Mutations in a minibinder against L-2-amino-thiazoline-4-carboxylic acid hydrolase

An arginine projecting from a helix, amid largely nonpolar neighbors, marked the binding site on L-2-amino-thiazoline-4-carboxylic acid hydrolase from Fusobacteriaceae. Variants of an 86-residue minibinder were compared against this site. All structures and outcomes were computed, with each verdict resting on a predicted interface and none on an experiment.

Target sequence: MSKIKNEGKNQEKDVQLVRGAIEQRAAWLGLMYEEAKKQGKDIEDIARKAIFKCGCVRGKGFESVMKDHSIQEFKKAWLNENNTRFFEMEIVEDTEEALRLYFHHCPLVSGWVKQGFSDEDIEVLCDIAMDGDRGMASPFQDEFTFELGKTIAQGNCVCELNYIKNKK

Starting design: GEITQDELLEAIKVFQETDDPLDALVKVAKIFGLPDFTKESLLEAFDGDDDEMLEMMFLFMANMFFTDALESGEPFTPDDFKELFQ

The starting binder laid its fourth helix across that arginine, R25. The early part of the helix met hydrophobic target residues, including W28, M32 and I51, while its far end and the following loop reached target R58 and F62. The fifth helix lay against target C54 and V57. Each candidate carried one mutation and was compared with the reference, the best design up to that point.

F60M, in the binder's fourth helix, gave a large predicted gain. Phenylalanine had rested against target R25, L29, M32 and I51, and methionine kept all but R25. A flexible chain may have settled more easily into this hydrophobic patch, but the binder's loop also rearranged, with G73 gaining backbone hydrogen bonds to target A77 and W78, so the source of the gain was uncertain. This candidate became the reference.

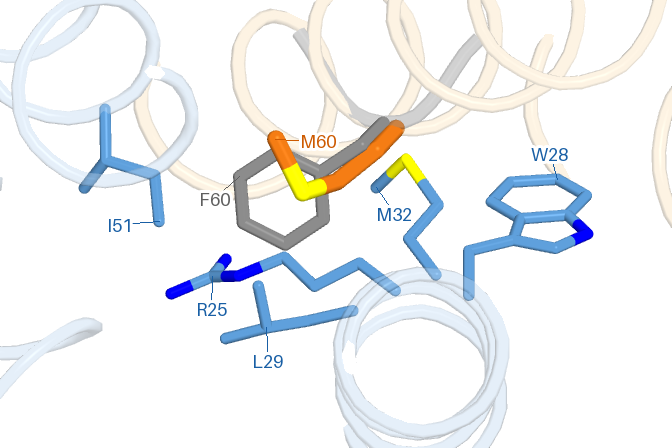
F60M beside target R25, W28, L29, M32 and I51, with the old side chain gray, the new one orange and target residues blue. Dashes in these pictures mark polar contacts in a single prediction; the discussion ignores those that don't recur across predictions.

M64V, one turn along the same helix, was strongly disfavored by the calculation. Methionine had reached target R25, I51 and C54, whereas the valine variant could not be placed reliably on the target. Valine is shorter and, being beta-branched, less suited to a helix, so it probably left this space underfilled.

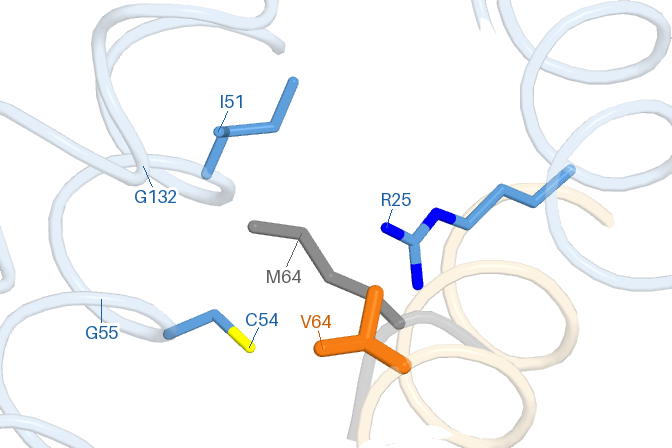
M64V with target R25, I51, C54, G55 and G132.

E74V, in the loop after the fourth helix, outperformed the reference in silico by a wide margin. Valine preserved the glutamate's contacts with target V65 and A77, including a backbone hydrogen bond to A77, and also met target F62, which binder F76 relinquished. This nonpolar patch plausibly suited a compact hydrocarbon better than a carboxylate. The mutation was carried forward alongside F60M.

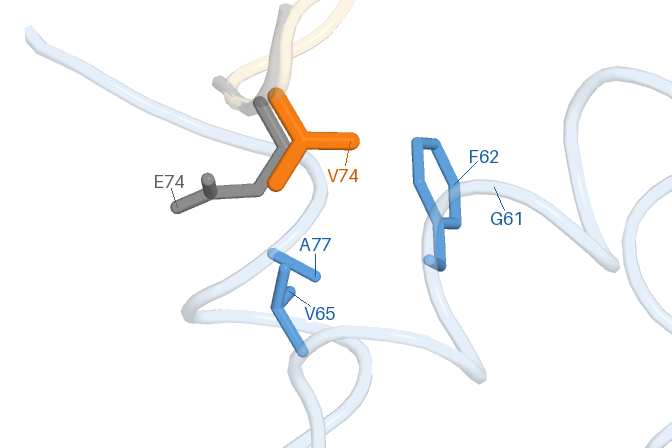
E74V with target G61, F62, V65 and A77.

In the fifth helix, D80T produced a large predicted loss. Both side chains touched target V57, so the local contact offered no explanation. Elsewhere, the salt bridge from binder D50 to target K41 disappeared, as did backbone hydrogen bonds from binder E71 and G73 to target R58 and A77, respectively, suggesting a broader shift in fit.

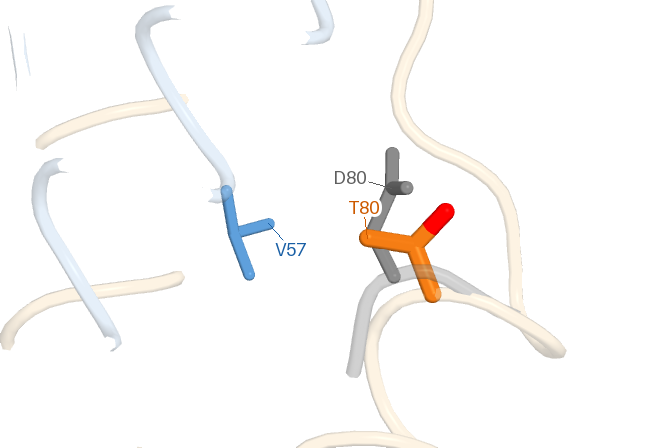
D80T beside target V57.

The loop mutation G73M was predicted to be severely damaging. Glycine had hydrogen-bonded through its backbone to the backbone of target A77 and W78; methionine gave up those bonds and leaned on target N80. Nearby, binder E71 lost polar links to target R25 and R58. Glycine probably allowed a close approach or loop conformation that a bulky residue could not reproduce.

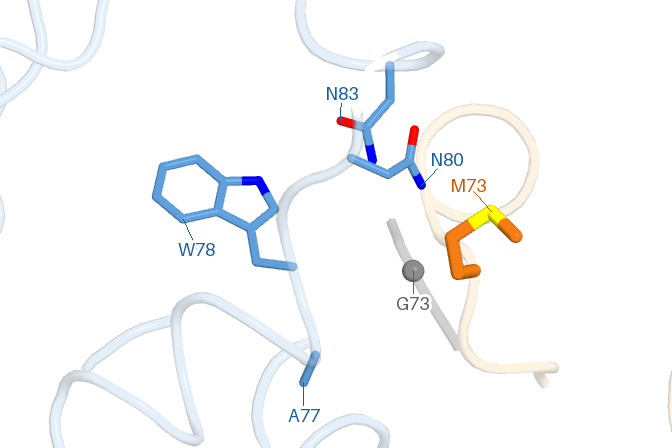
G73M with target A77, W78, N80 and N83.

M57W, in the fourth helix, underperformed markedly in silico. Tryptophan retained the methionine's contacts with target M32 and A50 and extended to I46 and A47. However, binder M53 parted from target M32, and binder D50 lost its salt bridge to target K41. The rigid ring may have displaced its neighbors, touching more of the target while fitting it less well.

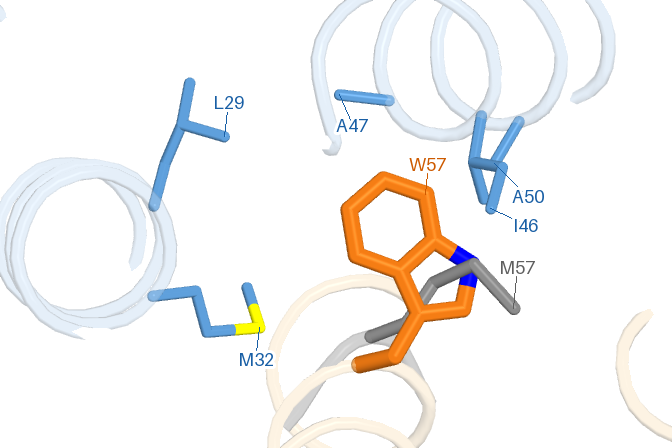
M57W with target L29, M32, I46, A47 and A50.

L59A, also in the fourth helix, was predicted to be advantageous. Alanine stayed against target W28, as leucine had, and P21 in the binder's second helix now reached the same tryptophan. Trimming the side chain apparently let the large ring nestle closer to the binder. L59A joined F60M and E74V in the reference.

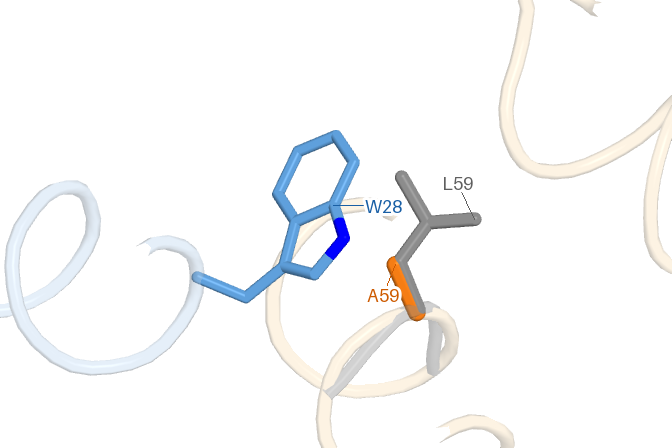
L59A beside target W28.

The calculation strongly disfavored T67G, farther along the fourth helix. Threonine had fitted against target A21 and I22 while hydrogen-bonding to R25, a mixed setting suited to its methyl and hydroxyl groups. With glycine, no dependable arrangement of the complex emerged. Removing both groups and making the helix more flexible could each have contributed.

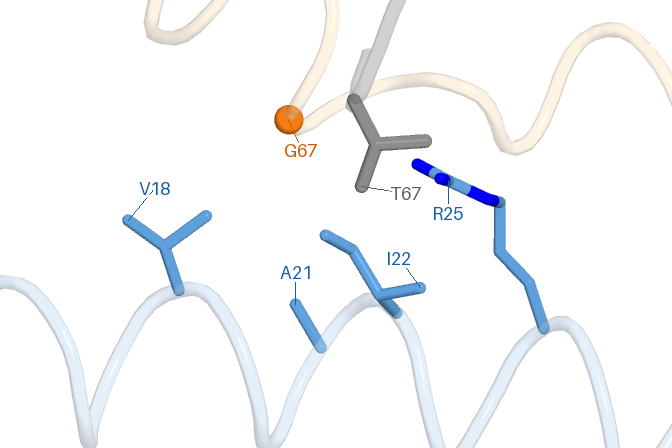
T67G with target V18, A21, I22 and R25.

F15W, in the first helix, brought a large predicted loss. Phenylalanine had only grazed target Q24, and tryptophan made fuller contact with it. Other interactions shifted in both directions: binder L9 left target L17 and binder M56 left target E35, while binder N63 gained a hydrogen bond to the backbone of target A21. The larger ring may have altered the binder's seating, though the contacts did not clearly account for so large an effect.

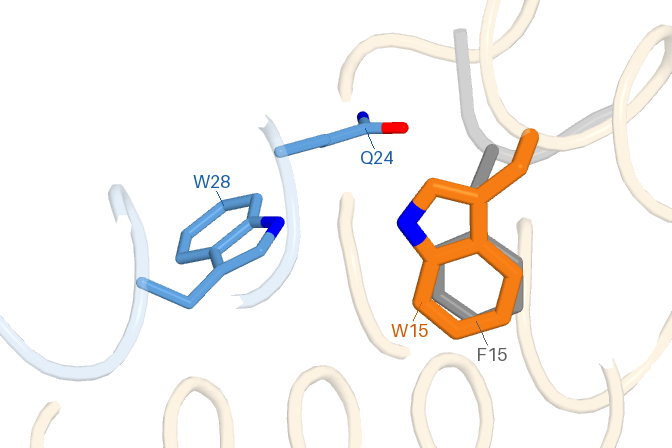
F15W with target Q24 and W28.

L84P, near the end of the fifth helix, underperformed the reference in silico. Proline still touched target C54 and V57, and its backbone formed a hydrogen bond to target K53 as neighboring binder E83 lost one. The short ring probably covered the patch less fully than leucine and may have strained the helix.

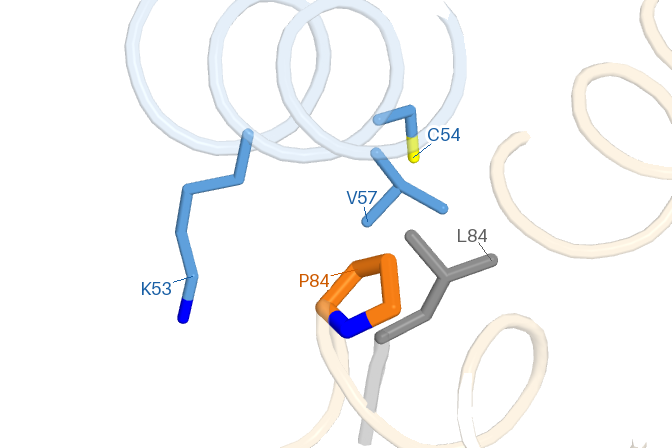
L84P with target K53, C54 and V57.

A59Q, in the fourth helix, was disfavored by the calculation. Glutamine kept contact with target W28, but binder P21 no longer reached that ring, and binder M56 separated from target E35. Both leucine and glutamine thus lacked the proline contact seen with alanine, supporting the inference that small size mattered here.

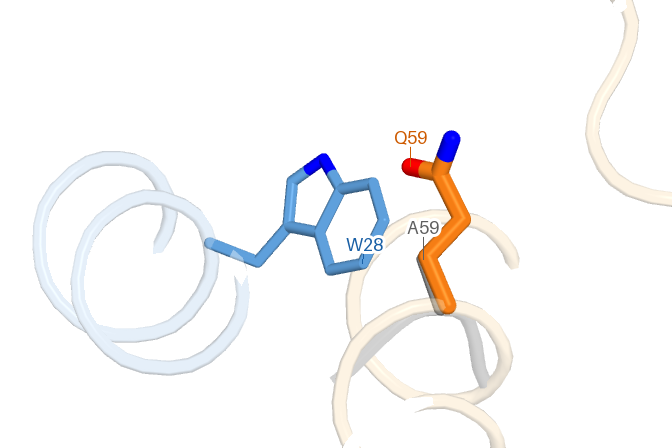
A59Q beside target W28.

In the first helix, L9Y was predicted to be tolerated, with no clear change. Tyrosine maintained the leucine's contact with target L17 and added V18. This edge of the interface seemed to have room for a larger residue without rewarding it, and the reference kept leucine.

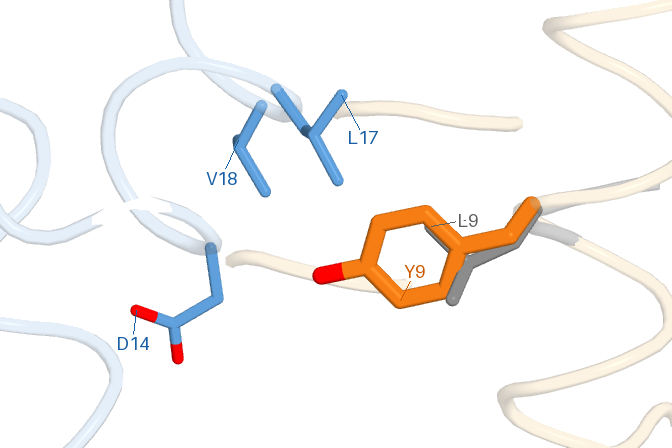
L9Y with target D14, L17 and V18.

L84D, in the fifth helix, was predicted to be highly damaging. Leucine had covered target C54 and V57, but the aspartate variant yielded no trustworthy model of the complex. Pressing a carboxylate onto these nonpolar side chains would be costly, and nearby target K53 apparently did not compensate.

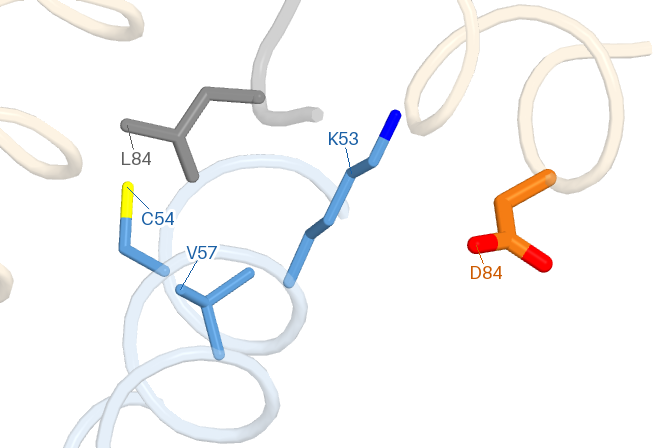
L84D superimposed on the earlier design's pose, with target K53, C54 and V57.

M60F, which restored the starting residue in the fourth helix, was about neutral in silico. Both side chains met target L29 and I51, with phenylalanine exchanging target W28 and M32 for R25. Methionine's large earlier advantage therefore did not recur once E74V and L59A were present. Its value may have depended on the surrounding sequence, for reasons the contacts left unclear. The reference retained methionine.

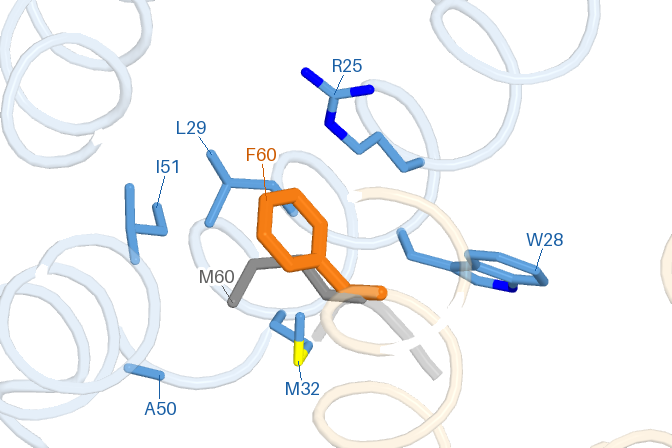
M60F with target R25, W28, L29, M32, A50 and I51.

E71V, at the end of the fourth helix, gave neither a clear predicted gain nor a loss. Valine kept the contact with target F86 and the backbone hydrogen bond to N83, but lost the glutamate's salt bridge to target R25 and its links to I22 and R58. Binder G73 also lost its bonds to target A77 and W78, while binder V74 and L84 picked up target G61 and K53, respectively. The lost interactions seemed replaceable, so their disappearance alone probably did not explain the G73M result. The reference was unchanged.

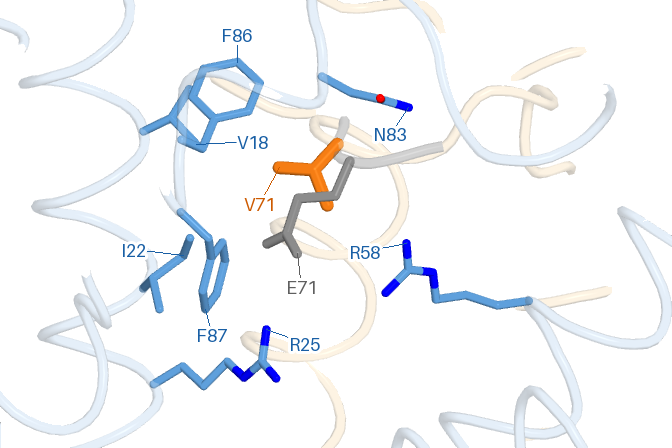
E71V with target V18, I22, R25, R58, N83, F86 and F87.

L84G, in the fifth helix, led to a large predicted loss. Where leucine had lain against target C54 and V57, glycine made no consistent contact, and distant packing shifted too, with binder T67 leaving target A21. Together with the proline and aspartate results, this suggested a need for nonpolar bulk, which proline partly supplied and the others lacked.

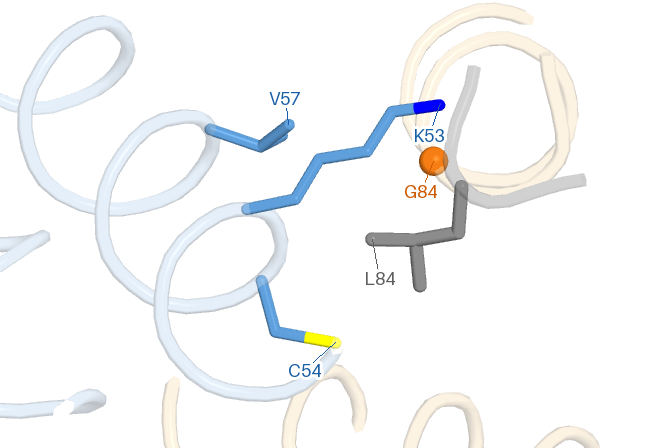
L84G with target K53, C54 and V57.

The best design overall combined F60M, E74V and L59A, and it far outperformed the starting design in silico, with a confidently modelled interface.

Final design: GEITQDELLEAIKVFQETDDPLDALVKVAKIFGLPDFTKESLLEAFDGDDDEMLEMMFAMMANMFFTDALESGVPFTPDDFKELFQ

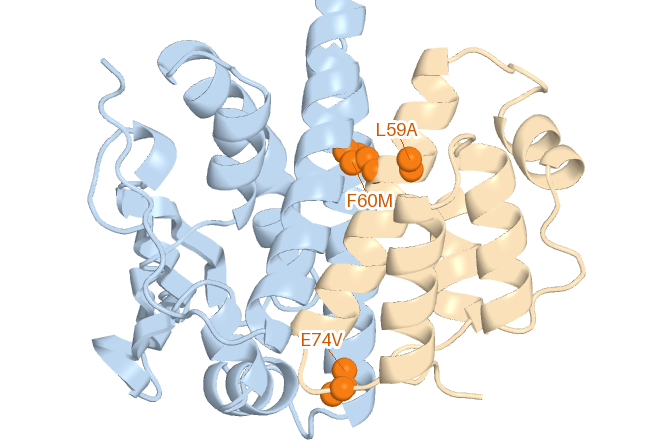
The whole final complex, with the target pale blue, the binder pale orange and side chains that differ from the start as orange spheres.

Overall, the predictions favored a fourth helix with flexible hydrophobic side chains facing the target's L29, M32, A50, I51 and C54. Methionine was preferred to tryptophan at binder position 57 and to valine at 64, while position 60 accepted methionine or phenylalanine in the final background. Position 59 did best with a small alanine against target W28. Around target R25, the favored design kept binder T67 for both packing and hydrogen bonding. Binder D68 formed salt bridges to target R25 and R58, although it was never varied.

Beyond that helix, the calculation favored glycine at binder position 73, a compact nonpolar residue at 74 against target F62 and V65, and leucine at 84 over target C54 and V57. Aspartate was preferred to threonine at binder position 80, and positions 9 and 71 each tolerated the substitution tried. The binder changes to avoid, according to these predictions, were added bulk at 15, 57, 59 or 73, shortened side chains at 64 or 67, and aspartate, glycine or proline at 84.